Mutations at the interface of a nanobody designed against a DUF1870 domain-containing protein

The target is a DUF1870 domain-containing protein with the sequence: MTNKELKALRQILALECSEAAEHIGQVTTRTWQRWEDGSRAVPDDVANEITDFATLRDNMTEDRFEEFRRKGERITLNFYMTVDEFEKATGKRNVVMWKITNSVAGECLSAGIANLI

The starting binder is a nanobody, numbered sequentially rather than by an antibody scheme: QLQLVESGGGLVQAGGSMRLSCAASGTIRVRPMGWHRQAPGKQRELVARILVDFTKYDDSVKGRFTISRDNTKNTVYLQMNSLKVEDTAVYYCAADTSYDWLTDDDDKYWGQGTQVTVSS

The predicted pose of the binder on its target:
Amino acid sequence: MTNKELKALRQILALECSEAAEHIGQVTTRTWQRWEDGSRAVPDDVANEITDFATLRDNMTEDRFEEFRRKGERITLNFYMTVDEFEKATGKRNVVMWKITNSVAGECLSAGIANLI
Amino acid sequence: QLQLVESGGGLVQAGGSMRLSCAASGTIRVRPMGWHRQAPGKQRELVARILVDFTKYDDSVKGRFTISRDNTKNTVYLQMNSLKVEDTAVYYCAADTSYDWLTDDDDKYWGQGTQVTVSS
């Protein structure tokens, strides 16, 4: 995985560098930034994990488009302003899943298939 | 196509413990995985599900069963404690084709099943 690919996947997942460093890399924000600027190689386990979460995001998005096609009308999706709101609604404090959920909701809004609540 | 192979079933005394394993042919880190069971003459029912760190259990097994996974081995586990005769069933590993966490999807990849028999 290249430094540009790592950065692109982090951005698609709507993760800040600090969030990706803590929850995917289990490193300091500075170490994560060195992977993205190319001064240090991206570890294989980090590349595999962020790729898996990007795949999850893609599959969640595809499921929402299928739901829209099936219903024939706009769907309603939750968008969570804080991880606390996400935890209250889902029962789990998970920053990566919070940001993926919002990222999918934003894409569906942009595509005109969803309204957010 | 994801392939699933269950192991660890067998005969156990009531009150005993058993751990089931499900080896997957690919990554399960972000795939909804679960255990279902089918008792003689009954429909297959959900026992436990896992996606990332989110778990859900059937009320009949809460506090006795624990679902977990090892991402490095692509393996899902079901730890079954305080087993009862009514836990006797064929246990199936399942992988969802859909990534909706809160909805149990009928479209799954299934293992062949492993027999668990609990004797009194």
């Amino acid at each position: 995985m290249t430094n540009k690919e790592l950065k692109a996947l982090r951005q698609i997942l709507a993760l800040e560098c600090s969030e990706a460093a803590e929850h995917i890399g289990q490193v300091t924000t500075r170490t994560w930034q060195r992977w993205e600027d190319g001064s240090r190689a991206v570890p294989d386990d980090v590349a595999n994990e962020i790729t898996d979460f990007a795949t999850l995001r893609d599959n969640m998005t595809e499921d929402r488009f299928e739901e829209f096609r099936r219903k024939g009308e706009r769907i309603t999706l939750n968008f969570y302003m804080t991880v606390d709101e996400f935890e209250k609604a889902t029962g789990k404090r998970n920053v990566v899943m919070w940001k993926i959920t919002n990222s999918v909701a934003g894409e569906c809004l942009s595509a005109g298939i969803a309204n957010l609540i | 196509q994801l392939q699933l192979v269950e192991s660890g079933g067998g005969l156990v005394q009531a009150g005993g413990s058993m751990r089931l394993s499900c080896a997957a042919s690919g990554t399960i880190r972000v795939r909804p995985m679960g255990w279902h069971r089918q008792a003689p003459g009954k429909q297959r029912e959900l026992v436990a599900r896992i996606l990332v760190d989110f778990t859900k259990y059937d009320d009949s097994v809460k506090g006795r069963f624990t679902i977990s996974r090892d991402n490095t081995k692509n393996t899902v586990y079901l730890q079954m404690n305080s087993l009862k005769v009514e836990d006797t069933a064929v246990y199936y590993c399942a992988a969802d084709t859909s990534y909706d966490w809160l909805t149990d999807d009928d479209d799954k990849y299934w293992g062949q099943g492993t027999q668990v028999t609990v004797s009194s």

All structures and outcomes described here are computed rather than measured, and real binding may differ.

The first step, Tyr99Leu in the binder's CDR3, is predicted to weaken binding greatly. In the starting design, Tyr99 lies against target Leu56 and Asn59, hydrogen bonds to Asn59 and makes a backbone hydrogen bond to target Asp63. The mutant cannot be placed reliably on the target. Leucine is hydrophobic but lacks the ring and hydroxyl, which suggests that hydrophobicity alone is not enough here.

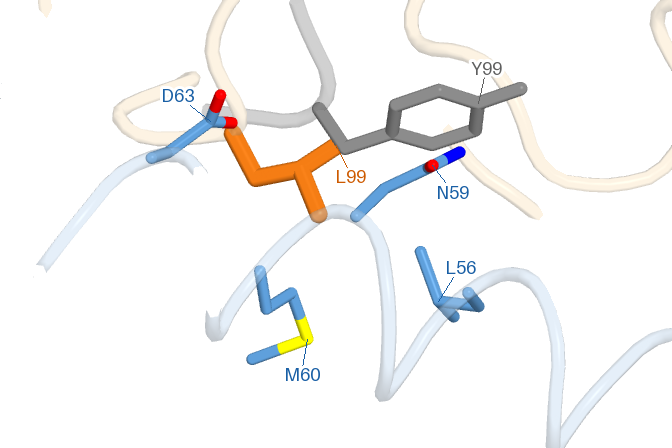
Tyr99Leu beside target Leu56, Asn59, Met60 and Asp63, with the old side chain gray, the new one orange and target residues blue. In every panel, a dashed line is a polar contact in that particular model; the description keeps to bonds found in a majority of the models.

The second step, Val52Asn in CDR2, scores far below the starting design. Val52 only grazes target Phe53, Leu56, Asn94 and Met97, yet its replacement leaves the binding mode uncertain. These surroundings are largely nonpolar, so an amide may lose water there without finding good hydrogen bond partners.

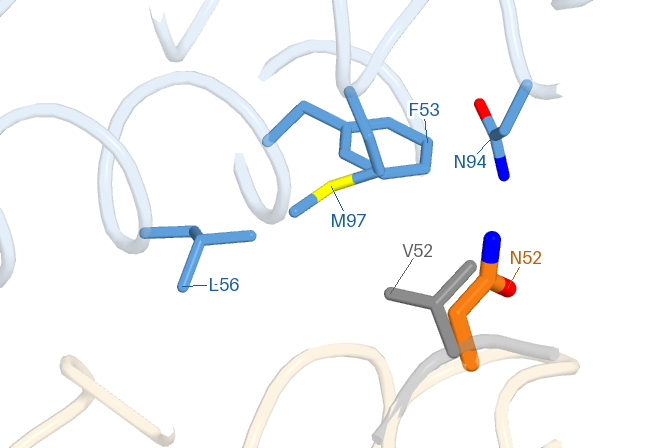
Val52Asn overlaid on the earlier pose, near target Phe53, Leu56, Asn94 and Met97.

The third step combines Val30Ala, Phe54Tyr and Tyr99Gln, and predicted affinity decreases sharply. Val30, in CDR1, originally rests on target Asp52, Phe53 and Leu56, while Phe54, in CDR2, meets target Phe86, Thr90, Lys92, Asn94 and Met97. The mutations shrink one contact residue, add a hydroxyl to another and remove the ring at position 99. No dependable complex emerges, and their separate costs are unknown.

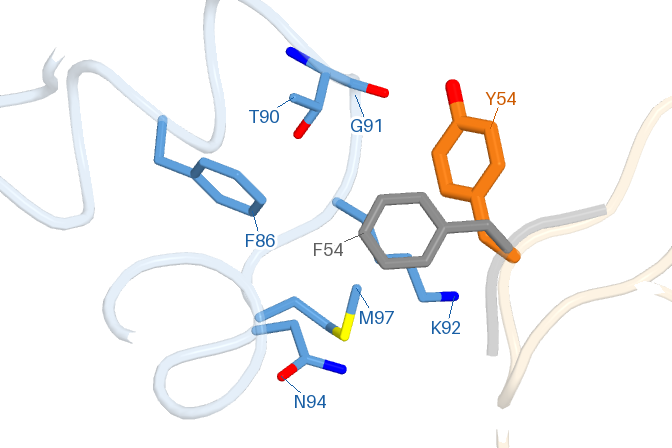
Phe54Tyr overlaid on the earlier pose, among target Phe86, Thr90, Lys92, Asn94 and Met97.

Arg29Trp with Tyr99Gln, the fourth step, is predicted to diminish binding severely. Arg29, in CDR1, lies along target Glu49 and Asp52 and forms a salt bridge with the latter. Tryptophan offers this acidic patch no positive charge, and glutamine lacks the broad face of tyrosine. Either change could explain why the variant finds no clear position on the target.

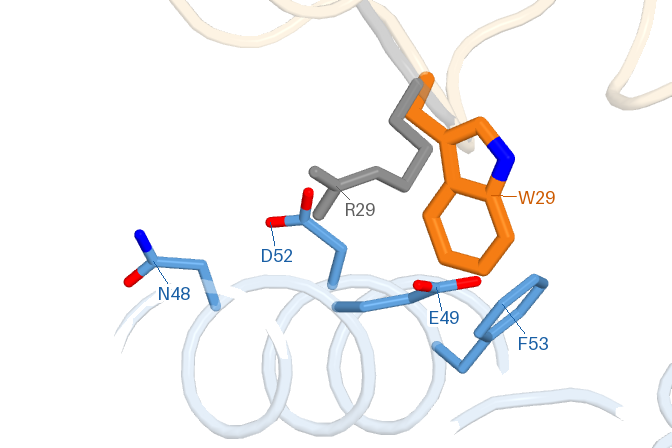
Arg29Trp overlaid on the earlier pose, beside target Asn48, Glu49, Asp52 and Phe53.

The fifth step makes Arg29Tyr alone and scores below the starting design. Its placement is too uncertain for new contacts to be assigned. Tyrosine can hydrogen bond to a carboxylate but cannot replace the salt bridge to target Asp52, so the charge of arginine probably matters.

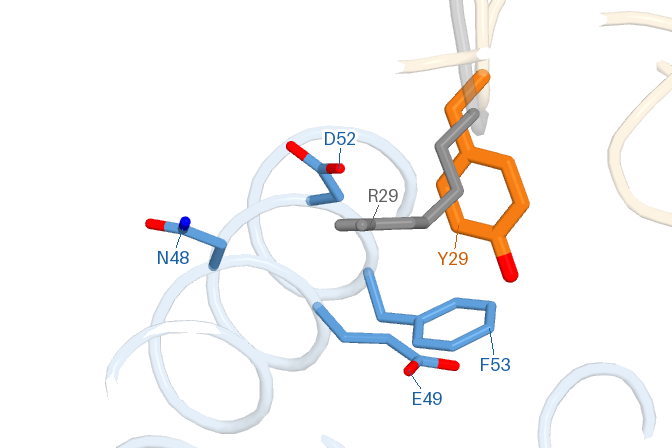
Arg29Tyr beside target Asn48, Glu49, Asp52 and Phe53.

With Phe54Gln and Asp100Leu in the sixth step, predicted affinity decreases greatly. Glutamine removes the ring that meets target Phe86 and Met97, and leucine removes the CDR3 carboxylate that pairs with target Arg64. The complex is no longer well defined, which may reflect lost packing, lost charge pairing or both.

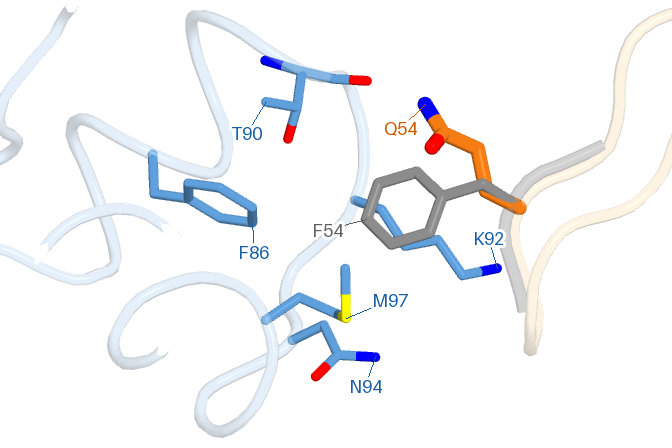
Phe54Gln overlaid on the earlier pose, among target Phe86, Thr90, Lys92, Asn94 and Met97.

The seventh step pairs Arg29Tyr with Val30Arg and scores far below the starting design. No reliable arrangement is found, and the loss exceeds that of Arg29Tyr alone. Arginine at position 30 therefore seems a poor substitute for the one next door, perhaps because a long, charged side chain fits badly where valine meets target Phe53 and Leu56.

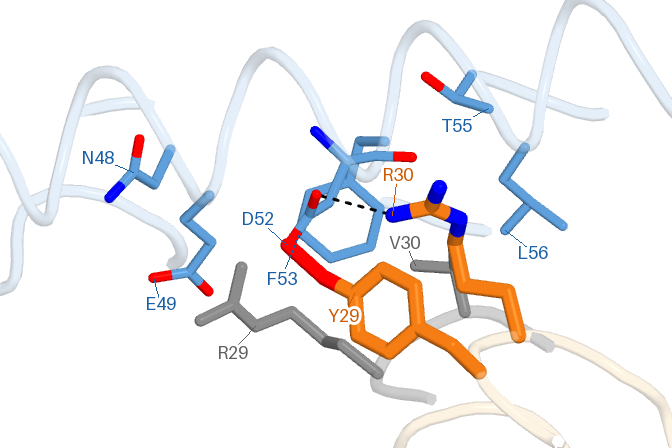
Val30Arg and Arg29Tyr near target Glu49, Asp52, Phe53, Thr55 and Leu56.

In the eighth step, Arg29Thr and Val30Ile are together predicted to weaken binding. Isoleucine preserves the branched, nonpolar character of valine, whereas threonine cannot form the salt bridge to target Asp52. The lost charge is a plausible cause, but the geometry is uncertain and isoleucine is not tested alone. The starting design remains the running best.

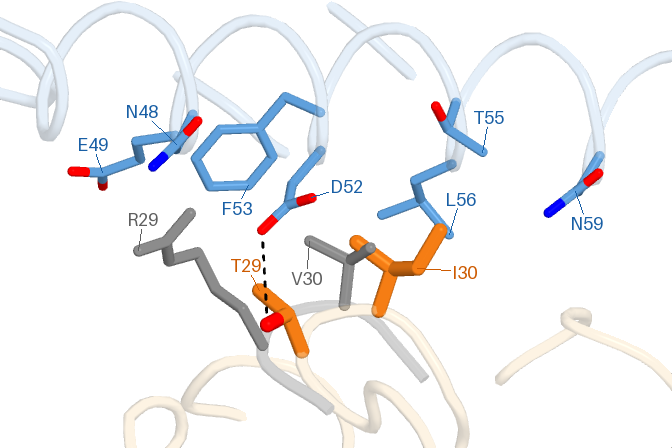
Val30Ile and Arg29Thr near target Glu49, Asp52, Phe53, Thr55 and Leu56.

The ninth step, Asp53Ser in CDR2, is predicted to strengthen binding and becomes the running best. Asp53 touches target Lys92 and hydrogen bonds to target Asn94. With serine, the nanobody shifts and the residue bonds instead to target Glu49. A small, neutral hydroxyl can approach a carboxylate that would repel aspartate, which may favor the new position.

The shift also redistributes packing. Binder Leu51 gains contact with target Leu56 and Met97, and binder Val30 exchanges target Phe53 for Thr55. Binder Arg29 loses its packing against target Glu49, and binder Phe54 leaves target Phe86. The gain may thus come from the whole rearrangement.

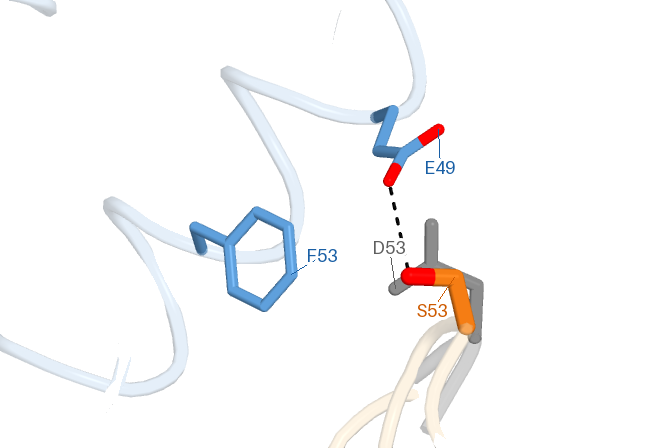
Asp53Ser beside target Glu49 and Phe53, with the earlier binder overlaid on the variant's pose.

The tenth step introduces Val30Asn, Ser98Asp and Tyr99His, and scores far below the running best. The nanobody adopts a different pose. Where Val30 meets target Asp52, Thr55 and Leu56, Asn30 keeps only Leu56 and adds a hydrogen bond to target Asp63. Neither Asp98 nor His99 holds a consistent contact, so the hold of Tyr99 on target Leu56, Asn59 and Asp63 is lost. Since Ser98 lies just within reach of target Asp63, an aspartate there may also be repelled, although no mutation is isolated.

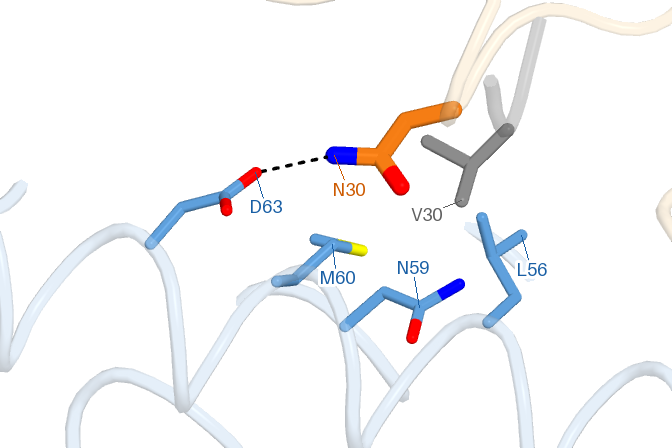
Val30Asn near target Leu56, Asn59, Met60 and Asp63, with the earlier binder overlaid on the variant's pose.

Lys56Ile in CDR2 and Trp101Phe in CDR3, the eleventh step, leave predicted affinity essentially unchanged. Isoleucine removes a positive charge close to target Lys92 but makes no lasting contact of its own. Phe101 keeps the contact of tryptophan with target Met97 and adds target Met60. Both changes look helpful, so the contacts do not explain the lack of gain, and neither is carried forward.

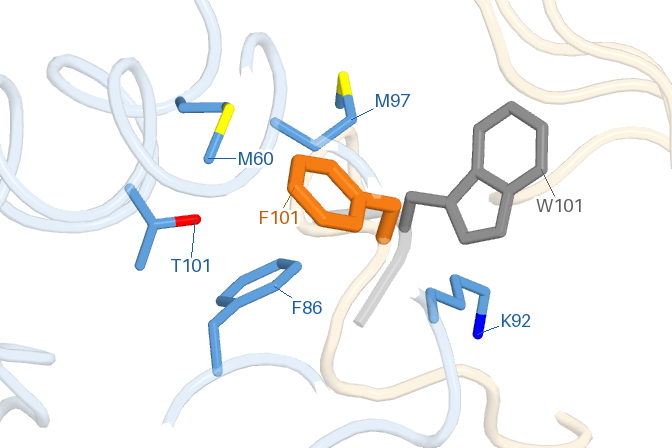
Trp101Phe among target Met60, Phe86, Lys92, Met97 and Thr101.

The twelfth step, Phe54Arg, is predicted to diminish binding greatly. In the running best, Phe54 sits against target Phe53, Asn94, Val96 and Met97, a mostly hydrophobic patch suited to an aromatic ring. The mutant has no well-defined binding mode, probably because burying a charge there is costly.

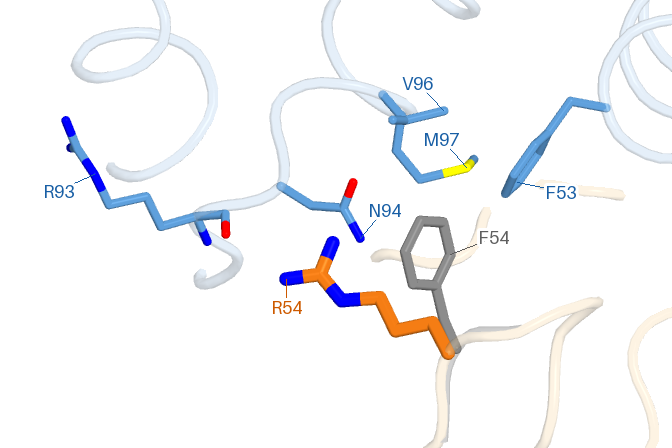
Phe54Arg overlaid on the earlier pose, among target Phe53, Arg93, Asn94, Val96 and Met97.

The thirteenth step combines Lys56Asp, Ser98Gly and Leu102Tyr, and predicted affinity increases. Binder Asp56 turns the like-charge encounter with target Lys92 into a salt bridge. In CDR3, Tyr102 retains the contacts of leucine with target Phe86 and Thr90, gives up Thr101 and reaches Lys92 and Met97. Gly98, like serine before it, only brushes target Asp63. The charge pair and the broader ring are plausible contributors, but their shares cannot be separated. All three mutations enter the running best.

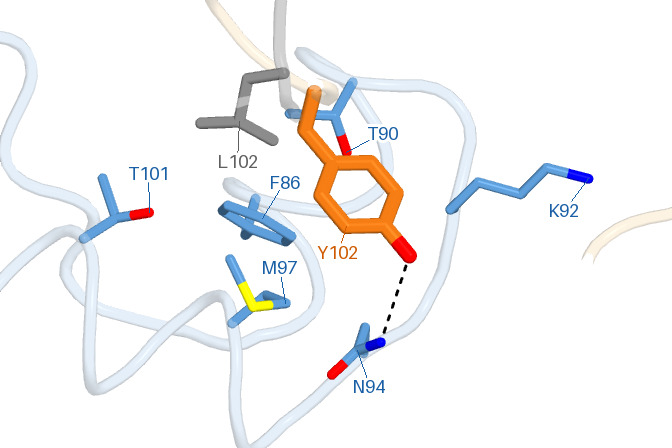
Leu102Tyr among target Phe86, Thr90, Lys92, Met97 and Thr101.

In the fourteenth step, Val52Asn with Tyr99Leu scores far below the running best. By now Val52 rests against target Asp52 and Phe53, while Tyr99 covers target Leu56, Asn59 and Met60 and keeps its backbone bond to Asp63. The double mutant cannot be positioned with confidence. Each mutation is also unfavorable alone in the starting design, and the gains elsewhere apparently do not make up for the pair.

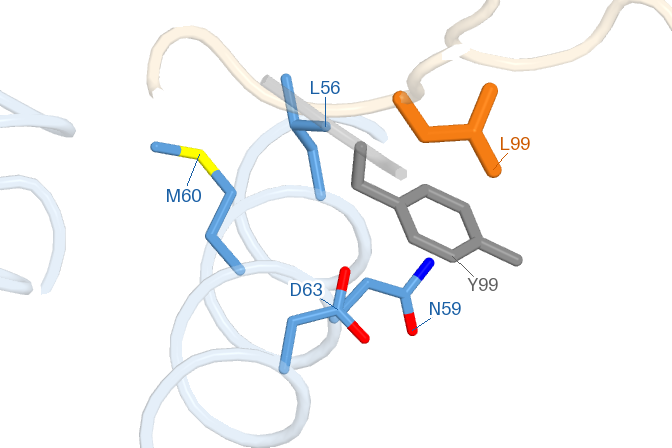
Tyr99Leu beside target Leu56, Asn59, Met60 and Asp63.

Val52Ile and Asp96Gln, the fifteenth step, are predicted to boost binding, and both join the running best. Ile52 keeps the contacts with target Asp52 and Phe53 and, being one carbon larger, also reaches target Leu56. Binder position 96, in CDR3, has no persistent target contact before or after. Fuller hydrophobic packing is the visible explanation, though an indirect effect of Gln96 on loop shape or charge remains possible.

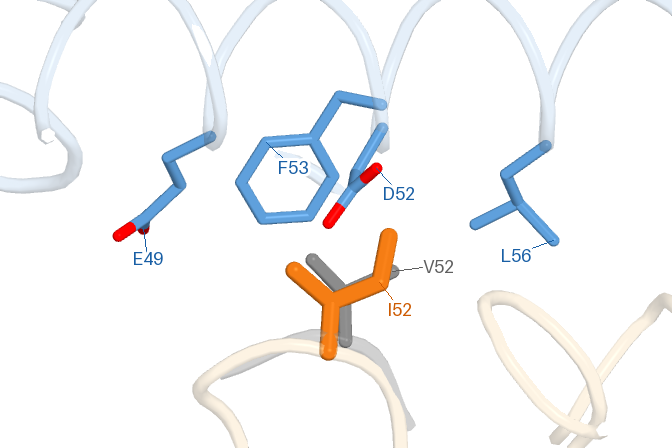
Val52Ile beside target Glu49, Asp52, Phe53 and Leu56.

The sixteenth step makes Val30Arg, Ile52Trp and Tyr99Lys, and predicted affinity decreases steeply. All three replaced residues converge on target Leu56. The mutations bring two positive charges and a bulky ring toward this nonpolar side chain, and no reliable complex results. Crowding and charge burial are both possible causes.

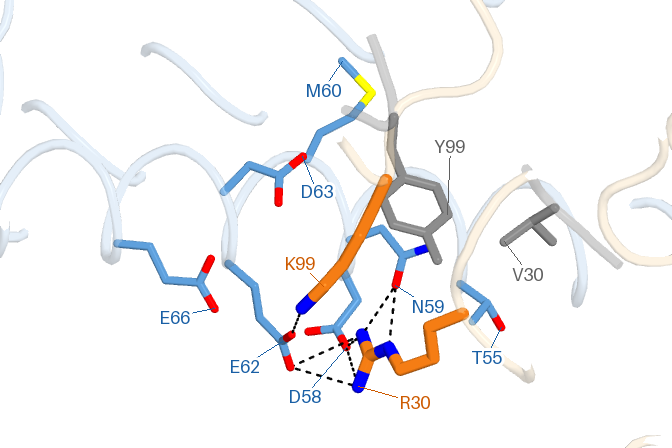
Tyr99Lys and Val30Arg near target Thr55, Asp58, Asn59, Met60, Glu62 and Asp63.

The seventeenth step, Asp107Glu in CDR3, scores about level with the running best and is not retained. Neither residue engages the target consistently, and the charge is conserved, so the longer side chain presumably alters little.

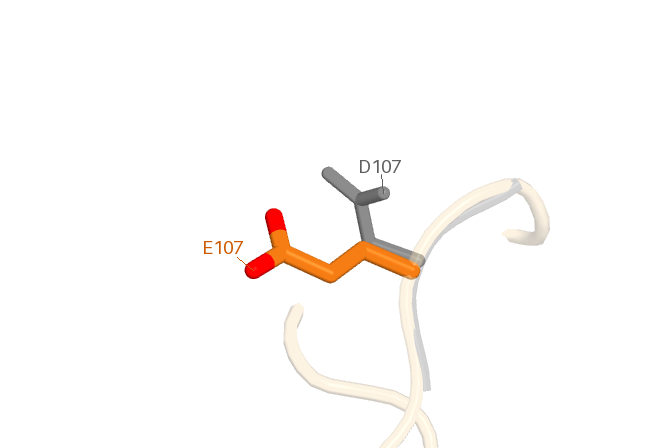
Asp107Glu, with no target residue close enough to be drawn.

The best design overall comes from the fifteenth step and scores far above the start, with a confidently predicted interface. It carries Val52Ile, Asp53Ser, Lys56Asp, Asp96Gln, Ser98Gly and Leu102Tyr, giving the sequence: QLQLVESGGGLVQAGGSMRLSCAASGTIRVRPMGWHRQAPGKQRELVARILISFTDYDDSVKGRFTISRDNTKNTVYLQMNSLKVEDTAVYYCAAQTGYDWYTDDDDKYWGQGTQVTVSS

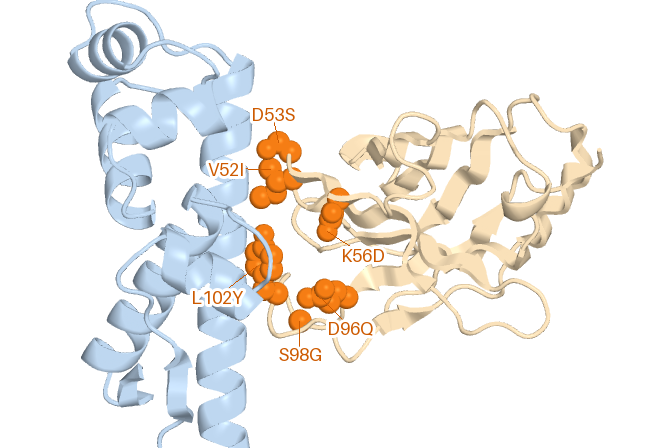
The whole final complex, with the target pale blue, the binder pale orange and side chains that differ from the start as orange spheres.

The predictions favor a binder that surrounds target Leu56, on a helix, with aliphatic side chains at positions 30, 51 and 52 and a tyrosine at 99. Aromatic residues extend this core: binder Phe54 covers target Phe53, Val96 and Met97, and binder Tyr102 covers target Phe86, Thr90, Lys92 and Met97. Around it, the favored polar residues complement the target's charges, with binder Arg29 facing target Asp52, a small hydroxyl at 53 facing Glu49 and an acid at 56 facing Lys92. The final model also pairs binder framework Arg69 with target Asp52 and binder Asp104 with target Arg64, although neither position is tested and Asp104 lies near the like charge of target Asp63.

The predictions disfavor replacing binder Arg29 or Tyr99, placing an amide at 52 or putting a positive charge at 54. Polar or charged residues at 30 and a very large ring at 52 also appear unfavorable, though that evidence comes only from combined mutations.